# Minibinder Design Notes: A DUF1573 Domain-Containing Protein

The target is a DUF1573 domain-containing protein from Parafilimonas; the chain used here may be only one domain of it.

Target sequence: MKYLFFLIITGVAIASCNSAAESSSKNLEALLKDSSKFTSIQWQDTAIDFGAKKMGEVVNITFTCKNTGDKPLYLITVRPSCGCTVADYTKEPIAPGKEGKIDAQFDTKKSHPGDVRKTIFITANNSNRAPQFLAFTGTILADSSANK

Starting design, an 80-residue minibinder and the first reference: PSEEDIEEARKFIKEYLKDDPKLQRKALEILEEYPRQFLYLFKHIREIIKVNGGGSEEAREDVKNMFQRFSEYMQILRDQ

In silico complex, binder last:
Amino acid sequence: MKYLFFLIITGVAIASCNSAAESSSKNLEALLKDSSKFTSIQWQDTAIDFGAKKMGEVVNITFTCKNTGDKPLYLITVRPSCGCTVADYTKEPIAPGKEGKIDAQFDTKKSHPGDVRKTIFITANNSNRAPQFLAFTGTILADSSANK
Amino acid sequence: PSEEDIEEARKFIKEYLKDDPKLQRKALEILEEYPRQFLYLFKHIREIIKVNGGGSEEAREDVKNMFQRFSEYMQILRDQ
Repeated sequence: MKYLFFLIITGVAIASCNSAAESSSKNLEALLKDSSKFTSIQWQDTAIDFGAKKMGEVVNITFTCKNTGDKPLYLITVRPSCGCTVADYTKEPIAPGKEGKIDAQFDTKKSHPGDVRKTIFITANNSNRAPQFLAFTGTILADSSANK
Repeated sequence: PSEEDIEEARKFIKEYLKDDPKLQRKALEILEEYPRQFLYLFKHIREIIKVNGGGSEEAREDVKNMFQRFSEYMQILRDQ
């Protein structure tokens, strides 16, 4: 991918993975419709409790899935709810029996003190044609005292 | 899926999306066409409300975003 992009663009400075990402997204979206490519996905945990954190901390959460079917598994879209970002996720096909990961970050400054539940919406080429919802929960302690 | 569960989801959509008629209409259509998948989404939405409180602006924004993303996904499936 990187060298093909470099060869095609003839020496232009490389900040451009956008075309590859967009092309991959369109190709992967077609996999939602092609039942001959469907496989099975199993999450190690669908909900993770990050405990108590002080307002201002950044929380890092990792979700792990396994391809439990017989065809390559693709994480097609990975979209967090407001206030969190996906730092990285496995973009390569996940071979049968192998694992993939989603690394999420939650910036507690973008939330309020108290209990929170945030979700990540995922689509994949799973045979039951259902979106996947992952969640993380915890408690954000007020900024000025650390005690609530 | 039971008619009681579907009616509960319909009432929720009407109340929580009353300030966004376009999204409300899309959500109601998808509930009628794909009730099993919609009730799976609705289970997660109720957990958000339970934990965050249903009146919080943060929770309302998160719920609207979930409806938006789910509606986009179901539209892809409908085109099959």

Everything said here about structure and binding comes from computer prediction; none of it has been measured.

## Helix 3 at R117, and F70 at P131

The first swap was I48D, on the binder's helix 3. The I48D variant's predicted binding to the target outperformed the reference. I48 had rested against the target's R117 and T119. D48 instead formed a salt bridge with R117, and the backbone of the binder's H44 gained a hydrogen bond to the same arginine. One contact went the other way, as the binder's E58 lost its hydrogen bond to the target's S111. The likely reason for the gain is charge: an acid suits an arginine better than a greasy side chain does. I48D was carried forward, and the design containing it became the reference.

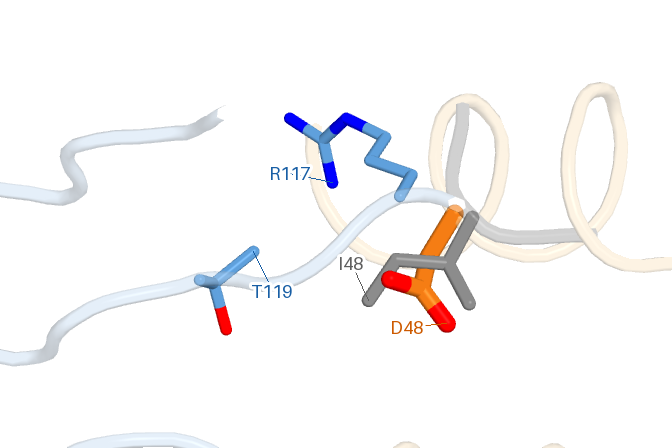
Close-up of I48D, with the old side chain in gray, the new one in orange and the target's R117 and T119 in blue. Each close-up shows one of several predicted models, with close polar atoms joined by dashes; the text goes by what most predictions agree on, which may be fewer bonds.

Next came E47D, one position earlier on helix 3. Relative to the reference, predicted binding persisted essentially unchanged. E47 had lain against the target's R117, and D47 did the same. The binder's R69 was no longer modelled close to the target's R79, a residue of like charge, but that made no visible difference to the ranking. Both side chains are acids, differing only in length, which probably explains the tie. The reference kept E47.

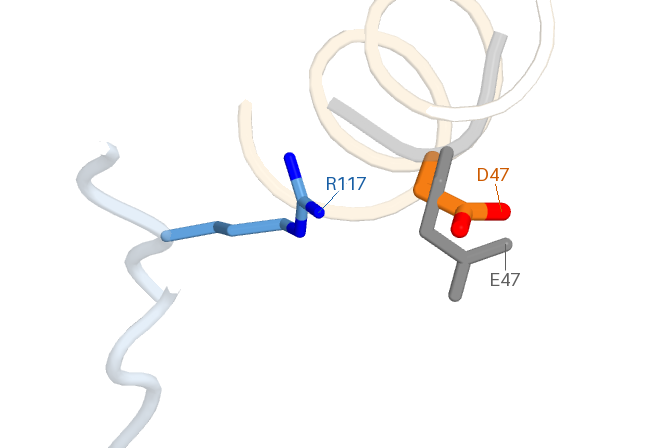
Close-up of E47D beside the target's R117.

F70N moved the lesson to helix 4. The predicted outcome for engagement of the target was a plain loss. F70 had been in contact with the target's P131; N70 held no lasting contact, and the whole binder shifted. I76 and L77 picked up new contacts with the target's F121, and I76 also reached T123. Meanwhile R69 lost its hydrogen bond to the backbone of P80 and its contact with F121, and Y73 moved off L32. A small polar side chain is probably a poor substitute for an aromatic ring against proline. F70 stayed.

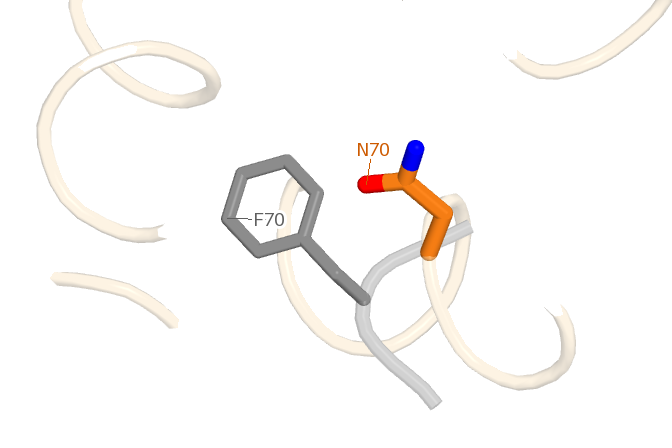
Close-up of F70N, with the old binder laid onto the new pose and no target residue close enough to be drawn.

D48E returned to helix 3 and lengthened the new acid by one carbon. The D48E variant's predicted binding underperformed the reference. D48 had held a salt bridge with the target's R117. E48 made only glancing contact with R117, T119 and S81, and the H44 backbone hydrogen bond to R117 vanished as well. The charge was the same, so side-chain length is the likely culprit. D48 was retained.

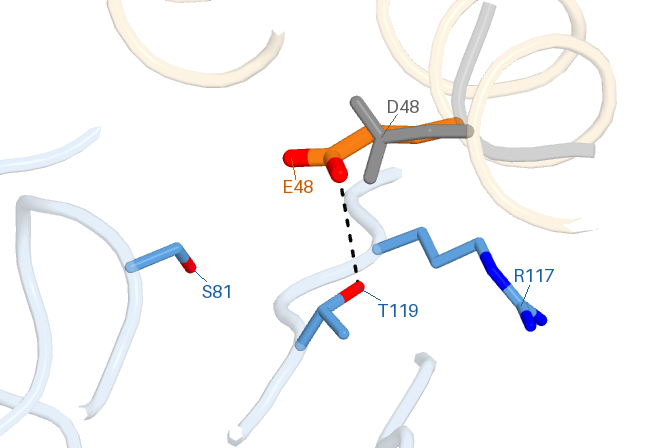
Close-up of D48E with the target's S81, R117 and T119.

D48F put an aromatic ring at the same position. Relative to the reference, predicted binding deteriorated by a large margin. The salt bridge to the target's R117 was gone, and F48 scarcely met that residue. The H44 backbone hydrogen bond was lost again, as was the contact between the binder's E61 and the target's C82; a new hydrogen bond from Q80 to R129 did not make up for this. The simplest inference is that a neutral ring cannot replace the acid's pairing with arginine. The reference was unchanged.

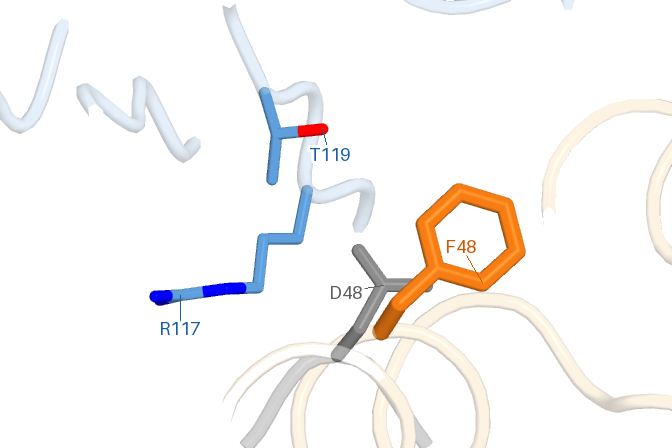
Close-up of D48F with the target's R117 and T119.

## Both Helices, from K118 to F133

Four swaps on helix 4 were then made together: E58T, E61K, F70Y and Y73I. The predicted outcome for engagement of the target was a heavy loss. In the reference, E58 formed a salt bridge with the target's K118, E61 touched C82, and F70 lay against P131. Y73 met L32, T123, R129 and P131 and hydrogen-bonded to the backbone of R129. With all four replaced, the model could not place the binder reliably, so no new contacts can be read. Losing the acid near K118 may have contributed, but the swaps came as a set and the blame cannot be divided. None was kept.

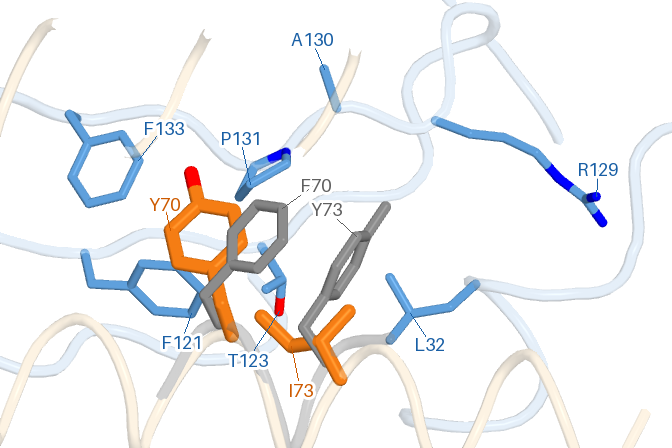
Close-up of Y73I and F70Y, with the variant laid onto the earlier design's pose, near the target's L32, F121, T123, R129, A130, P131 and F133.

H44L was a single swap on helix 3. The H44L variant's predicted binding paralleled the reference. H44 had touched the target's F133, and L44 still did, though the backbone hydrogen bond from this position to R117 disappeared. Elsewhere, N65 gained contact with the target's S81 and a hydrogen bond to its backbone, while Y40 left F133, E61 left C82, and D62 lost its hydrogen bond to the backbone of C82. Leucine's nonpolar surface probably suits F133 about as well as histidine does. The reference kept H44.

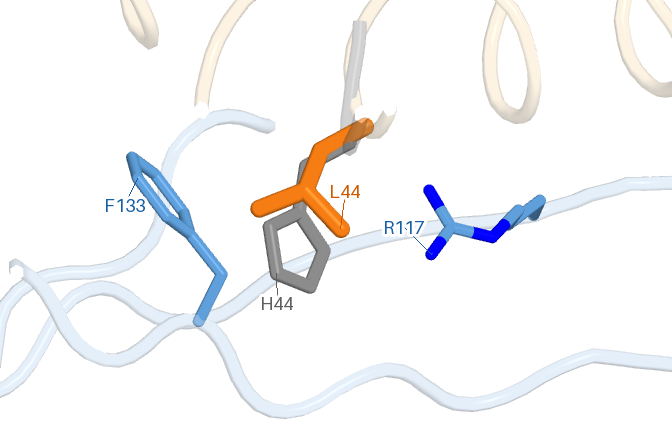
Close-up of H44L with the target's R117 and F133.

D48A trimmed position 48 to a methyl group. Relative to the reference, predicted binding deteriorated plainly. A48 had no charge to offer the target's R117 and only grazed it, where D48 had formed a salt bridge. Y40 found a new contact with the target's Q132, without rescuing the ranking. Loss of the acid is again the likely explanation. D48 stayed in place.

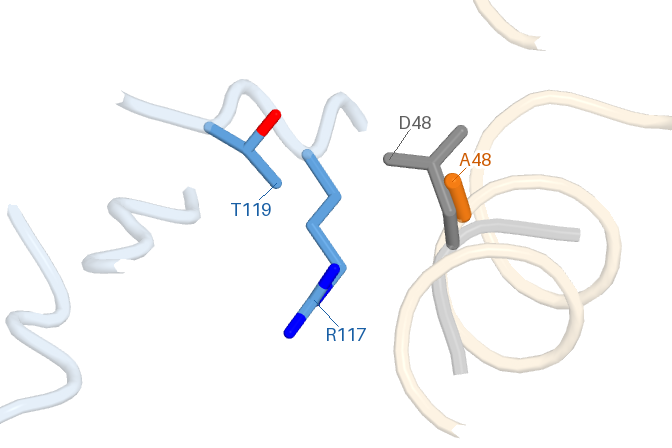
Close-up of D48A with the target's R117 and T119.

Another set of four followed on helix 4: E58K, D62N, N65E and F70Y. The predicted outcome for engagement of the target was a severe loss. E58 and D62 had both formed salt bridges with the target's K118; D62 also touched C82 and hydrogen-bonded to its backbone. N65 had only light contact with C82, and F70 covered P131. The variant gave no dependable placement. K58 would bring a positive charge toward K118, a plausible source of trouble, yet the set does not show which swap mattered most. All four were dropped.

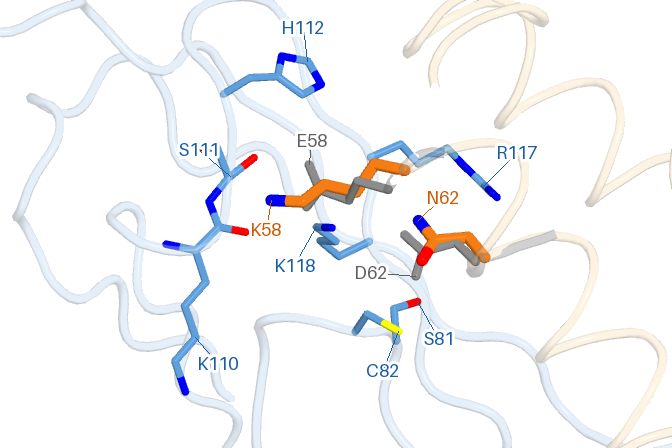
Close-up of D62N and E58K, with the variant laid onto the earlier design's pose, near the target's S81, C82, K110, S111, H112, R117 and K118.

## N52, D62 and V51

N52L tested a polar position on helix 3. The N52L variant's predicted binding underperformed the reference by a wide margin. N52 had rested against the target's R117 and hydrogen-bonded to its backbone; L52 kept only a faint contact. On helix 4, E61 lost C82, and D62 lost both its hydrogen bond to the backbone of C82 and its salt bridge with K118. Leucine's side chain cannot form a hydrogen bond, which probably accounts for part of the drop. N52 was kept.

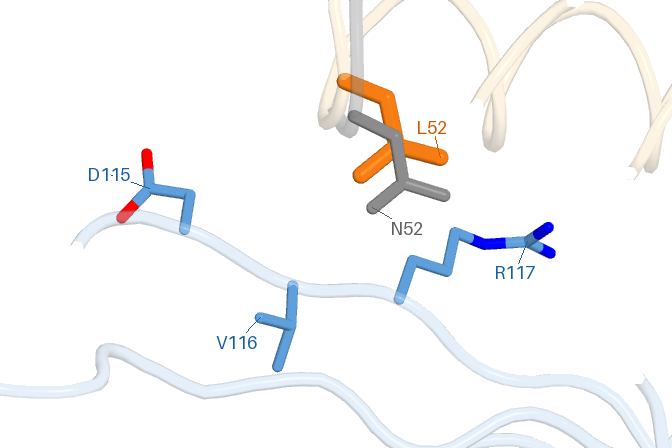
Close-up of N52L with the target's D115, V116 and R117.

D62E lengthened an acid on helix 4. Relative to the reference, predicted binding deteriorated. E62 preserved the salt bridge with the target's K118 and the hydrogen bond to the backbone of C82, but not D62's side-chain contact with C82. The neighboring E61 lost its contact with C82 too. The weaker fit around C82 may be the cost of the longer side chain. D62 remained in the reference.

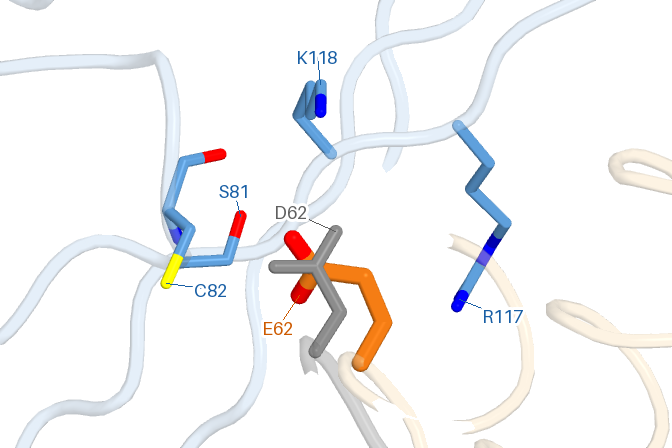
Close-up of D62E with the target's S81, C82, R117 and K118.

V51Q placed a polar side chain on helix 3. The predicted outcome for engagement of the target was a large loss. V51 had been in contact with the target's D115, V116 and R117. With Q51, the model no longer gave a pose that could be trusted, so the new contacts are unknown. Replacing a compact nonpolar side chain with a longer polar one probably spoiled this patch. V51 stayed.

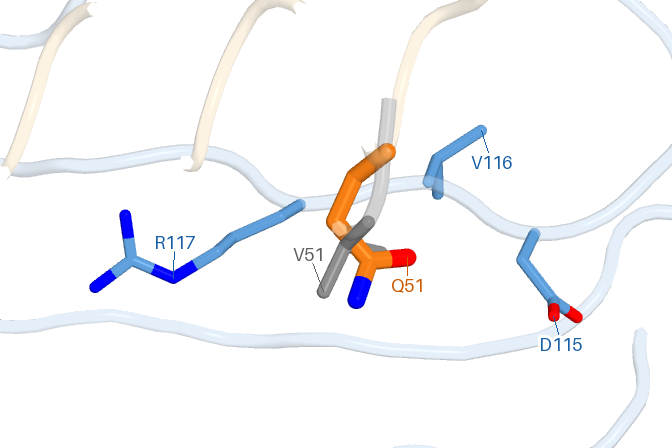
Close-up of V51Q with the target's D115, V116 and R117.

The next variant combined L41M, V51K and N52E on helix 3 with F70T on helix 4. The variant's predicted binding fell far below the reference. The original residues touched F133 (L41), the D115 to R117 stretch (V51), R117 and its backbone (N52), and P131 (F70). After the swaps, the binder's position could not be modelled with confidence. Other swaps at positions 51, 52 and 70 had each been costly alone, so several of these could have contributed, but their shares remain unknown. None was carried forward.

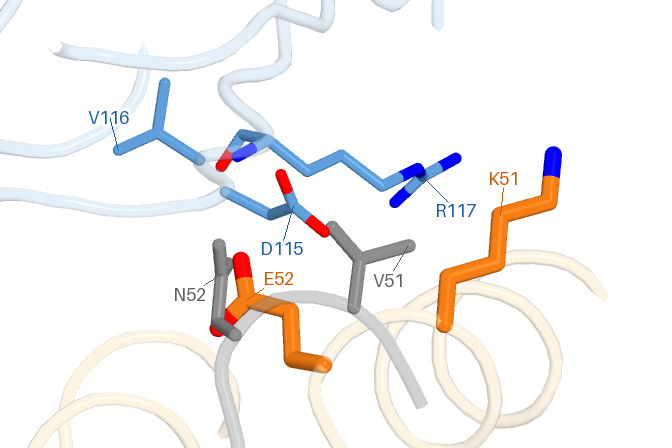
Close-up of V51K and N52E with the target's D115, V116 and R117.

A further set joined Y40I, V51I and N52S on helix 3 to D62P on helix 4. Relative to the reference, predicted binding deteriorated sharply. Y40 had touched P131 and F133 and hydrogen-bonded to the backbone of P131. V51 and N52 had covered the target's R117 region, and D62 had paired with K118 and met C82. No reliable pose emerged. Proline generally disrupts helices, so D62P is a reasonable suspect, though not an isolated one. V51I in particular cannot be judged from this set. The reference stood.

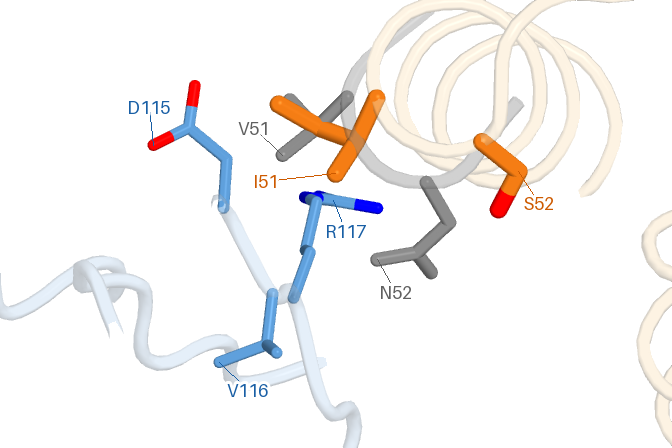
Close-up of V51I and N52S with the target's D115, V116 and R117.

D62F tested an aromatic ring in place of the helix 4 acid. The predicted outcome for engagement of the target was a large loss. D62 had formed a salt bridge with the target's K118, touched C82 and hydrogen-bonded to its backbone. F62 left the model without a credible placement. A neutral ring cannot pair with lysine as an acid does, which likely hurt. D62 was kept.

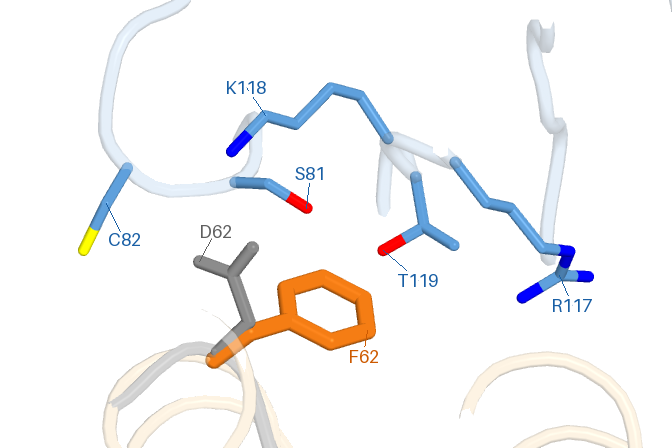
Close-up of D62F, with the variant laid onto the earlier design's pose, near the target's S81, C82, R117, K118 and T119.

## R69 and the End of Helix 4

R69Y changed a basic residue on helix 4. The R69Y variant's predicted binding outperformed the reference. R69 had touched the target's R79 and F121 and hydrogen-bonded to the backbone of P80, but it also sat near R79 with the same positive charge. Y69 kept all the favorable contacts without that clash of charges, the probable reason for the gain. D48 added a hydrogen bond to T119, and E58 added hydrogen bonds to S111 and H112. Against that, E61 lost C82, and D62 lost its hydrogen bond to the backbone of C82. R69Y joined I48D in the new reference.

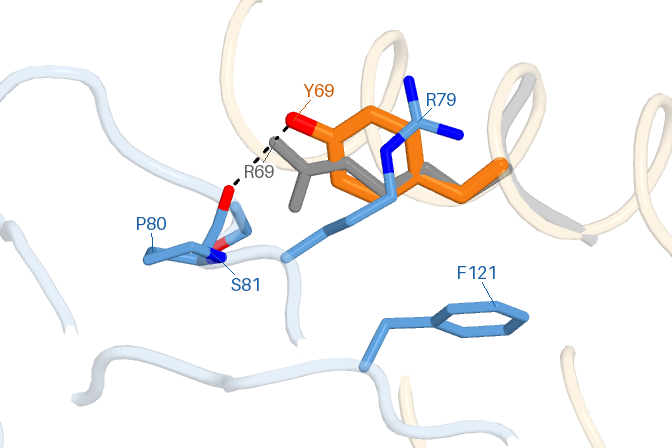
Close-up of R69Y with the target's R79, P80, S81 and F121.

Four swaps were then made at once: Q37D on helix 3, and D62E, L77I and D79S on helix 4. Relative to the reference, predicted binding improved. Position 37 had no lasting target contact before or after. E62 kept what D62 had in this reference: contact with the target's S81 and C82, and a salt bridge with K118. L77 had touched R129, whereas the backbone of I77 hydrogen-bonded to it. D79 had made no lasting contact, while S79 hydrogen-bonded to K33. That new bond may have helped, but no single swap can claim the gain. All four entered the reference.

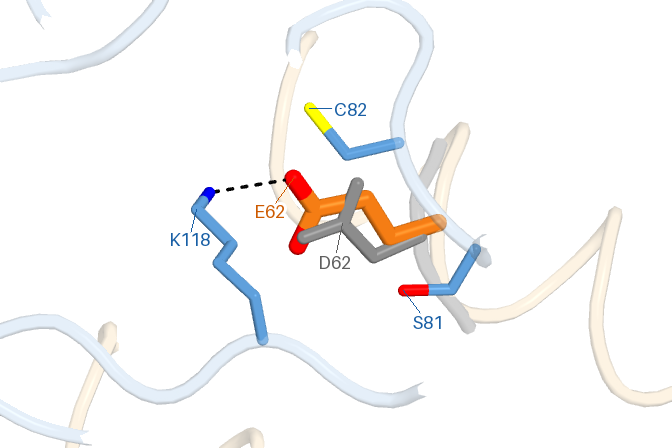
Close-up of D62E with the target's S81, C82 and K118.

## K22 and H44

K22E reversed a charge on helix 2. The predicted outcome for engagement of the target was no real change. Neither K22 nor E22 had a lasting contact with the target, which fits the tie. The reference kept K22.

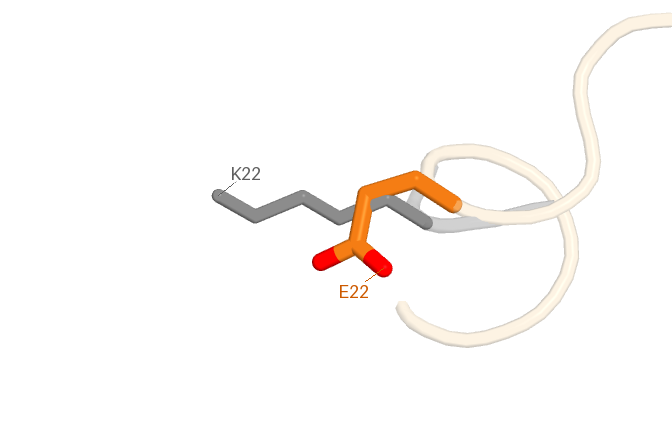
Close-up of K22E, with no target residue close enough to be drawn.

H44V returned to helix 3. The H44V variant's predicted binding paralleled the reference. V44, like H44, touched the target's F133. E58 gained contact with H112, while M66 lost contact with F121. As with leucine, a nonpolar side chain seems to serve about as well as histidine here. H44 stayed.

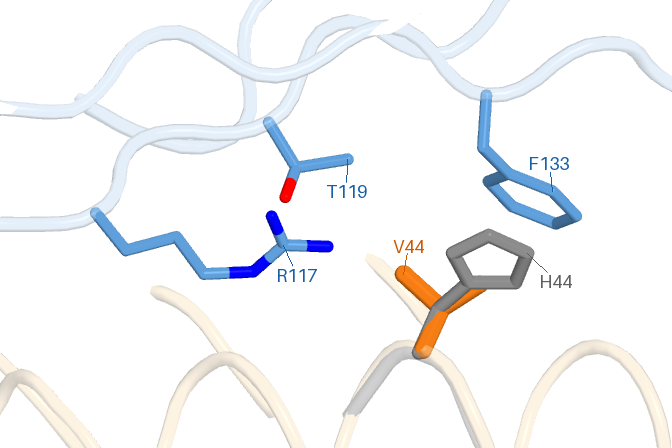
Close-up of H44V with the target's R117, T119 and F133.

## The Final Design

The last reference was therefore the best design overall. It carried I48D, R69Y, Q37D, D62E, L77I and D79S, and its predicted binding ranked far above that of the starting design.

Final design: PSEEDIEEARKFIKEYLKDDPKLQRKALEILEEYPRDFLYLFKHIREDIKVNGGGSEEAREEVKNMFQYFSEYMQIIRSQ

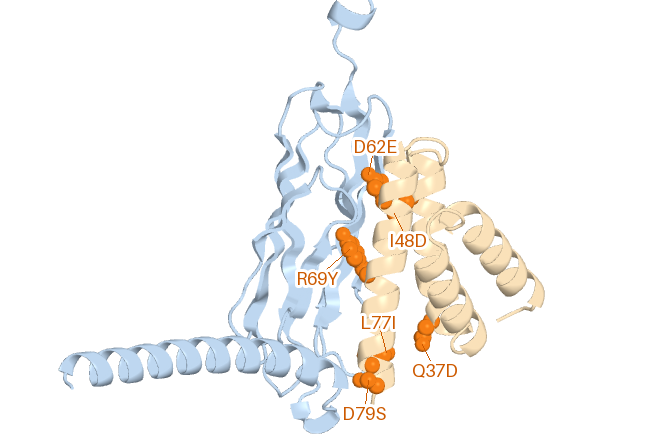
The whole final complex, with the target in pale blue, the binder in pale orange, and the side chains that differ from the start as orange spheres.

## What This Target Wants from a Binder

On helix 3, the predictions favor a short acid at position 48, beside the target's R117. Aspartate ranked above isoleucine, glutamate, phenylalanine and alanine, and only aspartate was modelled with the salt bridge. Position 52 favors asparagine, whose side chain hydrogen-bonds to the backbone of R117; leucine was far worse, while glutamate and serine were tried only within failing sets. Position 51 favors compact, nonpolar valine, with glutamine strongly disfavored and isoleucine unresolved. Positions 44 and 47 are more forgiving: histidine, leucine and valine ranked alike at 44, as did glutamate and aspartate at 47.

On helix 4, the predictions favor an acid at 62, near the target's K118. Aspartate ranked above glutamate in an earlier background, yet glutamate was part of a later improved set, so the choice between them depends on context or on its companions. An acid at 58 makes sense by the same charge logic, though its replacements were never tested alone. Tyrosine is favored over arginine at 69, near the target's R79. An aromatic ring is favored at 70, against P131: asparagine was worse, and tyrosine was never isolated. Y73 has many modelled contacts, but its importance was not tested separately.

The things to avoid follow from this. The predictions disfavor losing the acid near R117 or K118, putting a polar side chain at 51, or giving up the hydrogen-bonding side chain at 52. Positive charge facing R79 also looks unhelpful. Finally, swaps without target contact, such as K22E, offer little to learn from the interface.